# Mutating a nanobody against a cytochrome c domain

The starting design is a nanobody that the modelling cannot place with confidence on its target, a bacterial cytochrome c domain-containing protein. All structures and binding outcomes here are computed estimates, and none has been measured.

Target sequence: MRLHALLVITLVAACGEDVIGEDTAASCPPTDPPSFTNFGEAFFTSYCLDCHSQAKRGDDRNGAPVTIDFDTRSLVRENTSRIDKQAAFGPAAQNRLMPPSDHAAQPTDAERIRLGEYIGCEIGR

Starting nanobody: QVQLVESGGGVVQPGRSLRLSCAASGSTSSINFTGWYRQAPGKQRELVASINLLLGSKNYADSVKGRFTISRDNSKNTMYLQMNSLKPEDTAVYYCYALERTAPGLIVSNSKKYWGQGTQVTVSS

Here is the predicted structure of the unmutated complex.
Amino acid sequence: MRLHALLVITLVAACGEDVIGEDTAASCPPTDPPSFTNFGEAFFTSYCLDCHSQAKRGDDRNGAPVTIDFDTRSLVRENTSRIDKQAAFGPAAQNRLMPPSDHAAQPTDAERIRLGEYIGCEIGR
Amino acid sequence: QVQLVESGGGVVQPGRSLRLSCAASGSTSSINFTGWYRQAPGKQRELVASINLLLGSKNYADSVKGRFTISRDNSKNTMYLQMNSLKPEDTAVYYCYALERTAPGLIVSNSKKYWGQGTQVTVSS
């Protein structure tokens, strides 16, 4: 009863990062593993680069921190834990913090599972 | 420079079907999402169905799952919405939309939404 109101109030700046989910424990599948080329580039282009792009400036970033971008595999690899905890599904967690609920496109549950597997592949898990 | 033209709207009785079409023309190679939004009088525009053209995934609003089917004819650059078992609450202006992909790399175009003119669907007894 008393504590329930506080958890809702400040969760959302669109594309902001002040709230963090849980490590998914997702691992790289042994067959047909997702890679940046066969999955990741398309995923980040579809759902993330509206805000998390080096080409976005100021208000066009909708609150995304200036240094958190996913334009390239190298940039994604710098942020694997963050991506996992914000957007991926795996055995230990189902994270739906990103994209924000008001984003024009949202990943499907299957795509979030695949994202977790992709992160697992990038980090050798 | 994408143009979207909807067709197929009309007035139908509850329980009937309609098929909406969206023909795309212009510089369509950069489009990564296409689909349908609808807006009823006095309500916010809401997502109905979408196709991720990069990943092939389809998404539906809960209110239309099992009744509506989105599809695309790749050879005609045309997207369809098959609307079965129509209800009065499906009455709205239906808008085709497209999202321009952000290209990976050092320079990324801003996300752009393209909207059709809208087609009226009225379901009344």

Residues are numbered sequentially, without an antibody numbering scheme. Mutations are always in the binder, and each trial is compared with the parent, the best design so far.

## The CDR2 and CDR3 loops

Trial 1 changes S to K at position 57 in CDR2 and S to V at position 111 in CDR3. Neither serine has a reliable contact. How would you describe the predicted impact on binding?

Negative, most likely. The variant also lacks a trustworthy pose, so contacts cannot explain the decline.

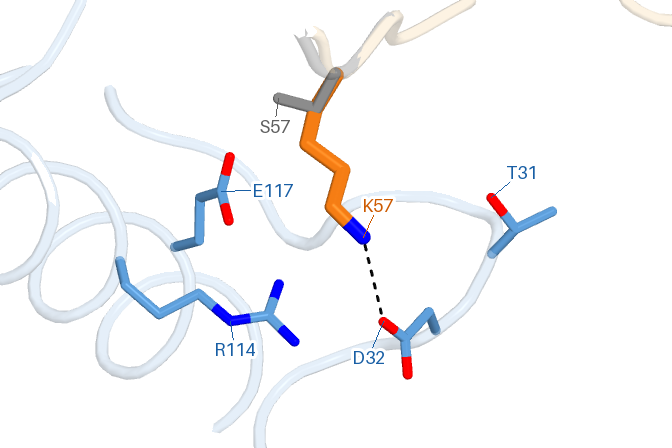
S to K at position 57 near target T31, D32, R114 and E117, with the designs overlaid, the old side chain gray, the new one orange and target residues blue. Here and below, any dashes link polar atoms that lie close in one sampled model; some don't hold up in repeat predictions, and the text doesn't count them.

Trial 2 changes L to I at position 55 in CDR2, where the leucine has no established partner. Is this expected to improve, impair or maintain binding?

It likely impairs it. Isoleucine branches closer to the backbone, which may matter, but the placement remains too uncertain to tell.

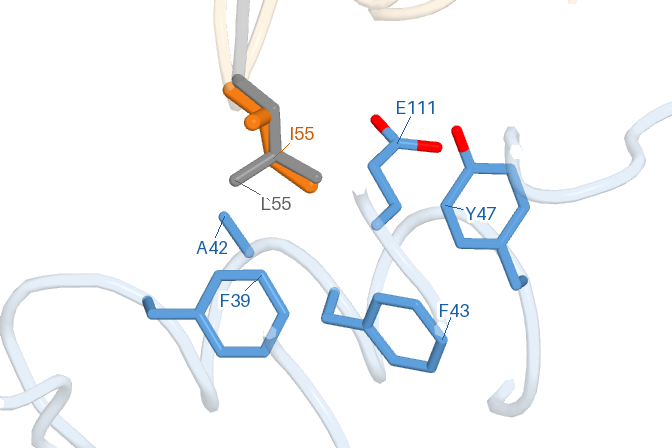
L to I at position 55, with target F39, A42, F43, Y47 and E111.

Trial 3 changes N to Y at position 52 in CDR2 and R to W at position 101 in CDR3, both without known contacts. Does this raise predicted binding?

It doesn't; it lowers it. The added aromatic rings bring no settled pose, and their effects cannot be separated.

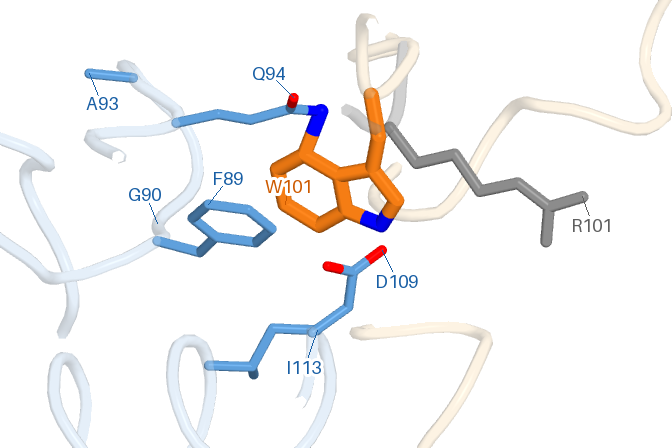
R to W at position 101, with the designs overlaid and target F89, G90, A93, Q94, D109 and I113 drawn.

Trial 4 changes R to K at position 101 and V to F at position 108, two CDR3 residues with no defined partners. Should this variant be prioritized for making?

Yes; predicted binding rises, and it becomes the parent. A credible pose appears, with K101 against target T45 and F108 grazing target L49 and D71. Together they may help CDR3 settle, though neither can be credited alone.

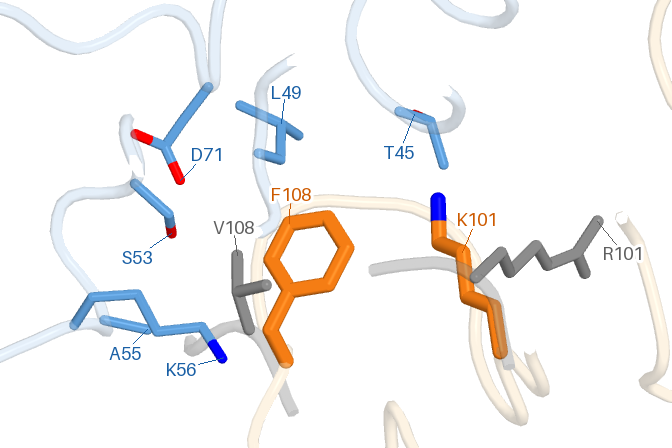
R to K at position 101 and V to F at position 108, with target T45, L49, S53, A55, K56 and D71.

Trial 5 changes N to R at position 110 and K to E at position 112. Neither CDR3 residue consistently touches the target. Would predicted binding suffer?

No, it improves, and both mutations carry forward. R110 and E112 make no lasting target contact either, so any effect is presumably indirect, perhaps through loop shape or charge.

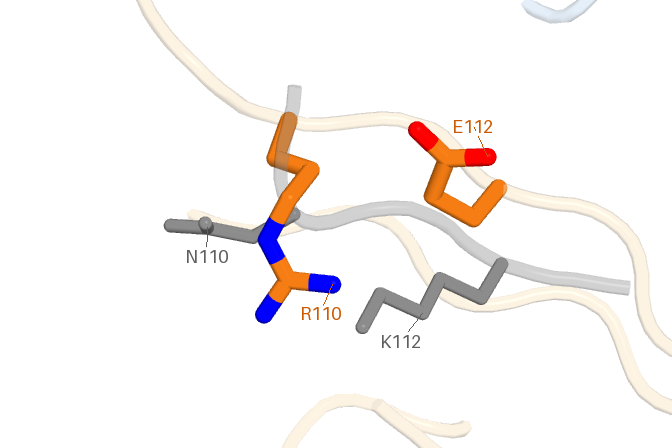
N to R at position 110 and K to E at position 112, with no target residue near enough to draw.

## Around target E111, A104 and Y47

Trial 6 changes L to K at position 55 and I to D at position 107 in CDR3. L55 nestles against target F39, A42, F43 and E111, while I107 brushes target Q54. Would this be an upgrade in the model?

No, a large downgrade, with no dependable pose left. Putting a charge on a largely hydrophobic patch is a plausible cost, although D107 may contribute.

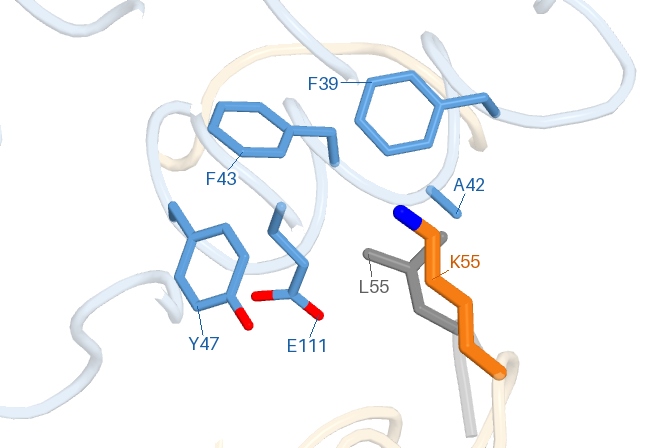
L to K at position 55, with the designs overlaid and target F39, A42, F43, Y47 and E111 drawn.

Trial 7 changes S to Y at position 57 and G to N at position 105 in CDR3. S57 hydrogen-bonds to target E111, and G105 lightly touches target D71 and T72. What is the likely impact on binding?

Strongly negative, by the prediction, and the pose becomes uncertain. Tyrosine may be too long to replace serine's hydrogen bond, or the loop may need glycine's flexibility.

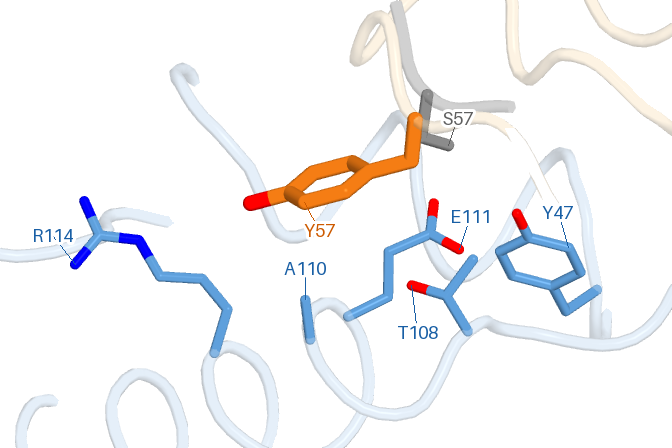
S to Y at position 57, with target Y47, T108, A110, E111 and R114.

Trial 8 changes Y to R at position 97, at the base of CDR3, where the tyrosine rests on target A104. Does modelled binding improve, weaken or hold?

It weakens sharply, and the binder loses its clear placement. A flexible, charged arginine is probably a poor substitute for a flat ring against alanine's methyl group.

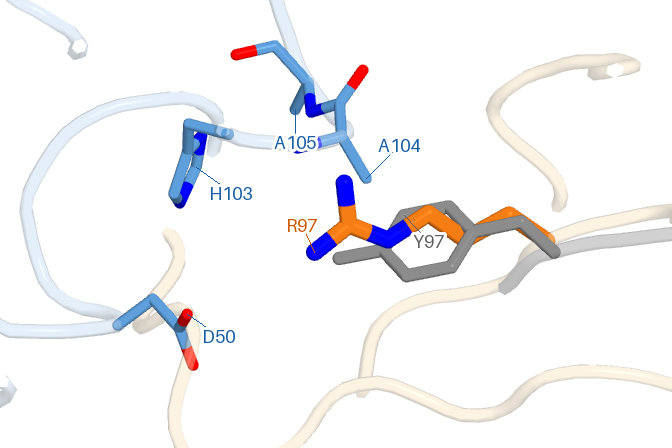
Y to R at position 97, with the designs overlaid and target D50, H103, A104 and A105 drawn.

Trial 9 changes F to I at position 33 in CDR1 and P to R at position 104 in CDR3. F33 lies against target Y47 and A105, and P104 against target E41 and T45. Does predicted binding go up?

No, it goes down. I33 keeps only target A105. R104 forms a salt bridge with target E41, and binder K101 gains target S46 and a salt bridge to target D50. However, binder K113 loses target D50 and binder W115 leaves target A104. The new charge pairs apparently do not repay these losses.

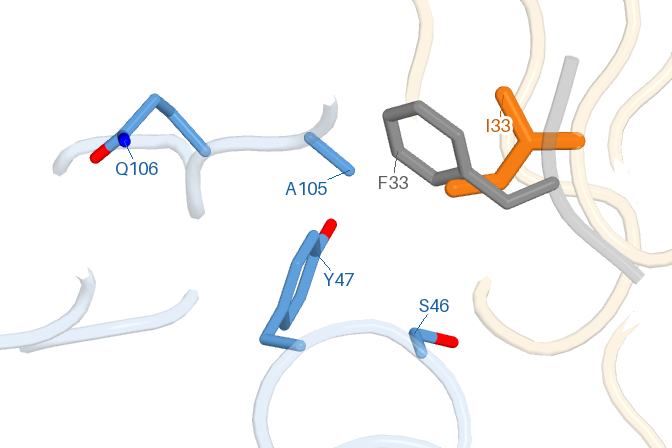
F to I at position 33, with target S46, Y47, A105 and Q106.

## The helix face at target A42 and T45

Trial 10 changes K to S at position 101, where the lysine packs against target T45 and L49. Do the predictions make this a priority?

Yes; computed binding rises, making this the parent. S101 only skims target T45, so added contact is not the explanation. A small, uncharged side chain may leave CDR3 more room to settle.

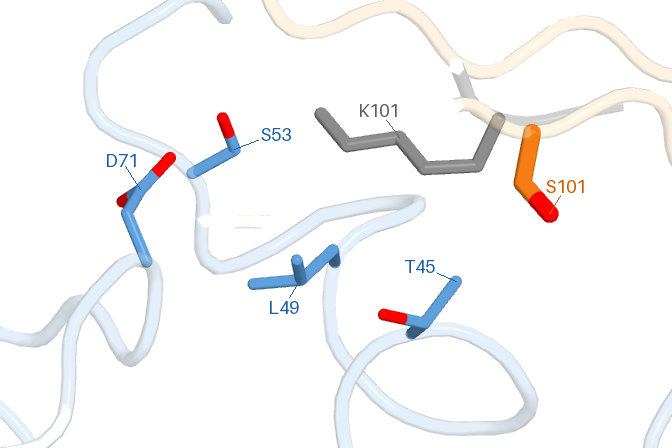
K to S at position 101, with target T45, L49, S53 and D71.

Trial 11 changes L to F at position 54 in CDR2, where the leucine covers target A42 and T45. Is binding expected to suffer?

Yes, it is predicted to suffer. F54 retains target A42 but loses target T45. Hydrogen bonds appear from binder N32 to target S46 and from the binder's G105 backbone to target E41, yet leucine seems to fit this helix better than a rigid ring.

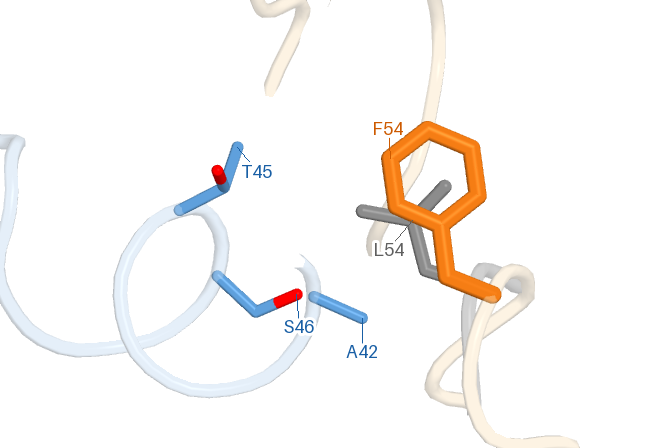
L to F at position 54, with target A42, T45 and S46.

Trial 12 changes L to F at position 55 and Y to S at position 97. L55 sits on target F39, A42, F43 and E111, and Y97 on target A104. Is this a predicted upgrade?

No, a steep downgrade, and no convincing pose remains. Phenylalanine may crowd one patch while serine leaves the other uncovered, and either could be responsible.

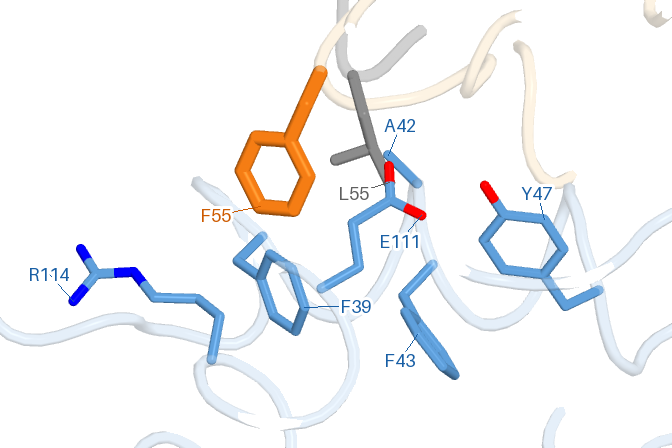
L to F at position 55, with the designs overlaid and target F39, A42, F43, Y47, E111 and R114 drawn.

Trial 13 changes S to L at position 101 and P to S at position 104. S101 just reaches target T45, and P104 has no persistent contact in this parent. How is binding likely to respond?

Very negatively, in the model. L101 presses on target T45 and S104 grazes target E41, but the binder's S111 backbone loses its hydrogen bond to target K56, and W115 leaves target A104. Extra bulk at 101 or the loss of proline's rigidity may reshape CDR3.

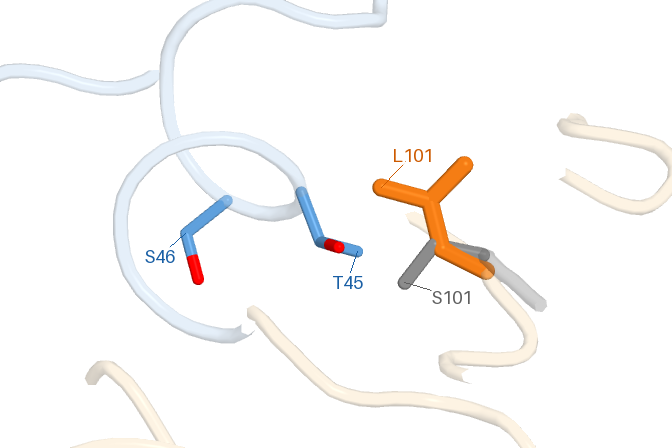
S to L at position 101, with target T45 and S46.

## Target S46, E111 and the D50 loop

Trial 14 changes N to Y at position 52, this time alone. The asparagine hydrogen-bonds to target S46 and Y47. Would you expect better, worse or unchanged binding?

Much worse, according to the prediction, with the pose no longer reliable. The compact amide probably fits a tight polar site where a ring cannot make the same bonds.

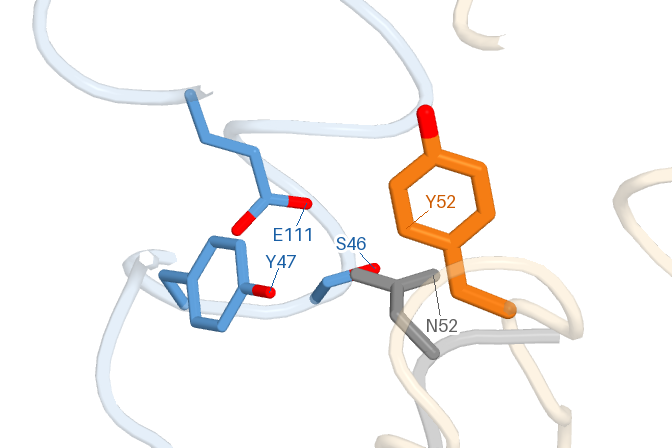
N to Y at position 52, with target S46, Y47 and E111.

Trial 15 changes F to I at position 33 and P to S at position 104. F33 contacts target Y47 and A105, while P104 has no regular partner. Does this raise computed binding?

It doesn't; it lowers it greatly. I33 shifts to target S46 and Y47, and S104 brushes target E41 and D71. Binder S111 loses its backbone bond to target K56, while K113 and W115 lose their packing on target D50 and A104, respectively. Every variant lacking P104 loses that W115 contact, suggesting that proline shapes the loop, though it is never replaced alone.

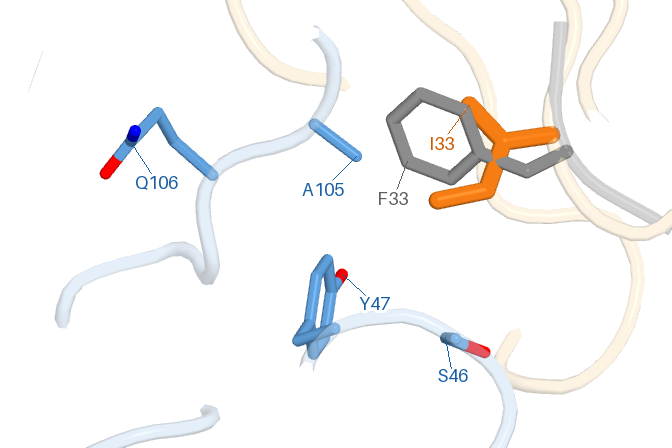
F to I at position 33, with target S46, Y47, A105 and Q106.

Trial 16 changes S to T at position 57, whose hydroxyl bonds to target E111. Should this variant move up the queue?

There is no particular reason; predicted binding is about the same, and the parent stays. T57 keeps the hydrogen bond and adds packing on target E111, while binder S109 gains a hydrogen bond to target D71. A short side chain with a hydroxyl appears sufficient.

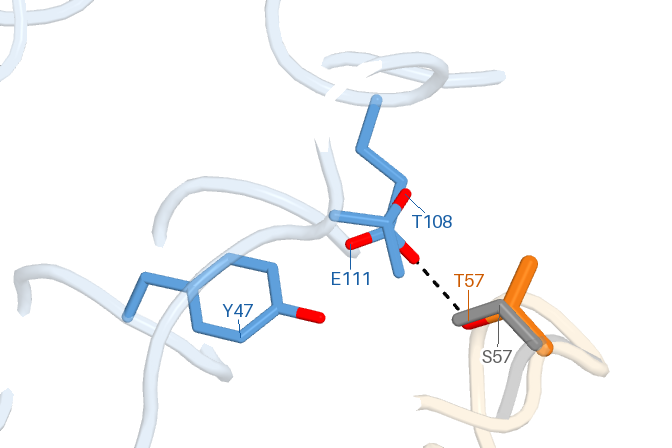
S to T at position 57, with target Y47, T108 and E111.

Trial 17 changes Y to F at position 97 and K to R at position 113 in CDR3. Y97 touches target A104, and K113 both packs against and forms a salt bridge with target D50. Would modelled binding be hurt?

Yes, it would. F97 and R113 keep those contacts, but the pose shifts. The missing tyrosine hydroxyl might matter, although the contacts do not show why.

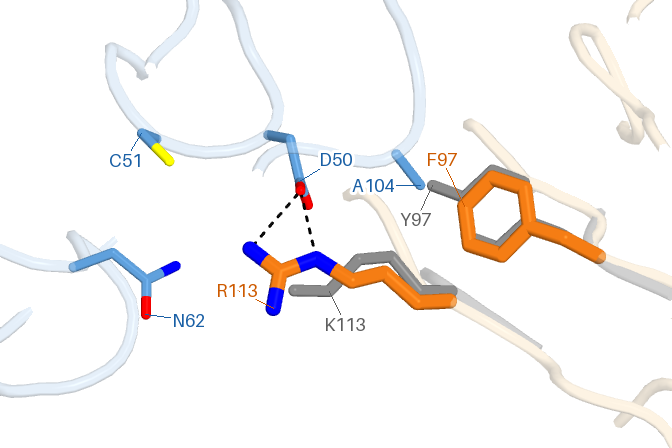
K to R at position 113 and Y to F at position 97, with target D50, C51, N62 and A104.

Trial 18 changes S to Y at position 109 in CDR3 and K to R at position 113. S109 skims target S53, A55 and D71, and K113 lies against target D50 in a salt bridge. Would the model call this an upgrade?

Yes, an upgrade, and both mutations are kept. Y109 hydrogen-bonds to the backbone of target T45 and D50 and packs against target L49, D50, S53 and K56. R113 retains the salt bridge. The binder's G105 backbone gains a bond to target E41, while its S111 backbone loses one to target K56. Tyrosine plausibly fills space that serine leaves empty, but its effect is not isolated.

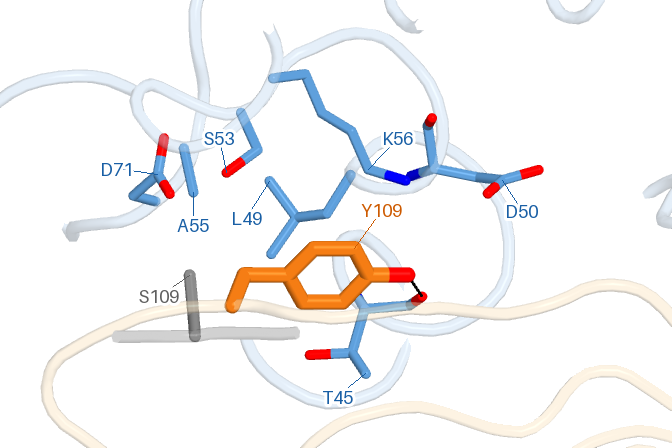
S to Y at position 109, with target T45, L49, D50, S53, A55, K56 and D71.

## What this target wants

The best design comes from trial 18, with a confidently modelled interface and far better predicted binding than the start. Its mutations all lie in CDR3: S101, F108, Y109, R110, E112 and R113.

Final nanobody: QVQLVESGGGVVQPGRSLRLSCAASGSTSSINFTGWYRQAPGKQRELVASINLLLGSKNYADSVKGRFTISRDNSKNTMYLQMNSLKPEDTAVYYCYALESTAPGLIFYRSERYWGQGTQVTVSS

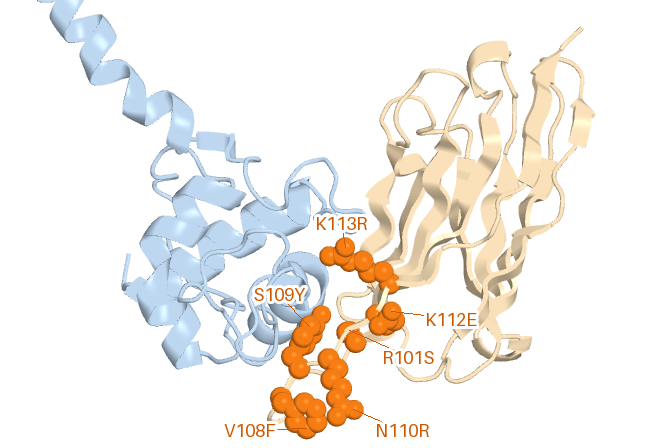
The final complex, with the target pale blue, the binder pale orange and side chains that differ from the start as orange spheres.

In CDR2, the predictions favor leucines at 54 and 55, covering target A42 and T45 and the patch around target F39 and F43. They favor asparagine at 52 for target S46 and Y47, and serine or threonine at 57 for target E111. Binder N59 adds a hydrogen bond to the backbone of target Q106.

Aromatic side chains carry the neighboring surface. Binder F33 lies on target Y47 and A105, while Y97 and the framework residues Y37 and W115 gather around target A104.

In CDR3, the favored combination has a small residue at 101, proline and glycine at 104 and 105 beside target E41, and tyrosine at 109 along the target's D50 loop. Binder S111 hydrogen-bonds to target D50 and K56, and a positive charge at 113 pairs with target D50.

The predictions argue most directly against rings at 52 and 54, arginine at 97 and isoleucine at 55. Paired mutations also suggest avoiding charge or extra bulk at 55, long side chains at 57, and the replacement of F33 or P104.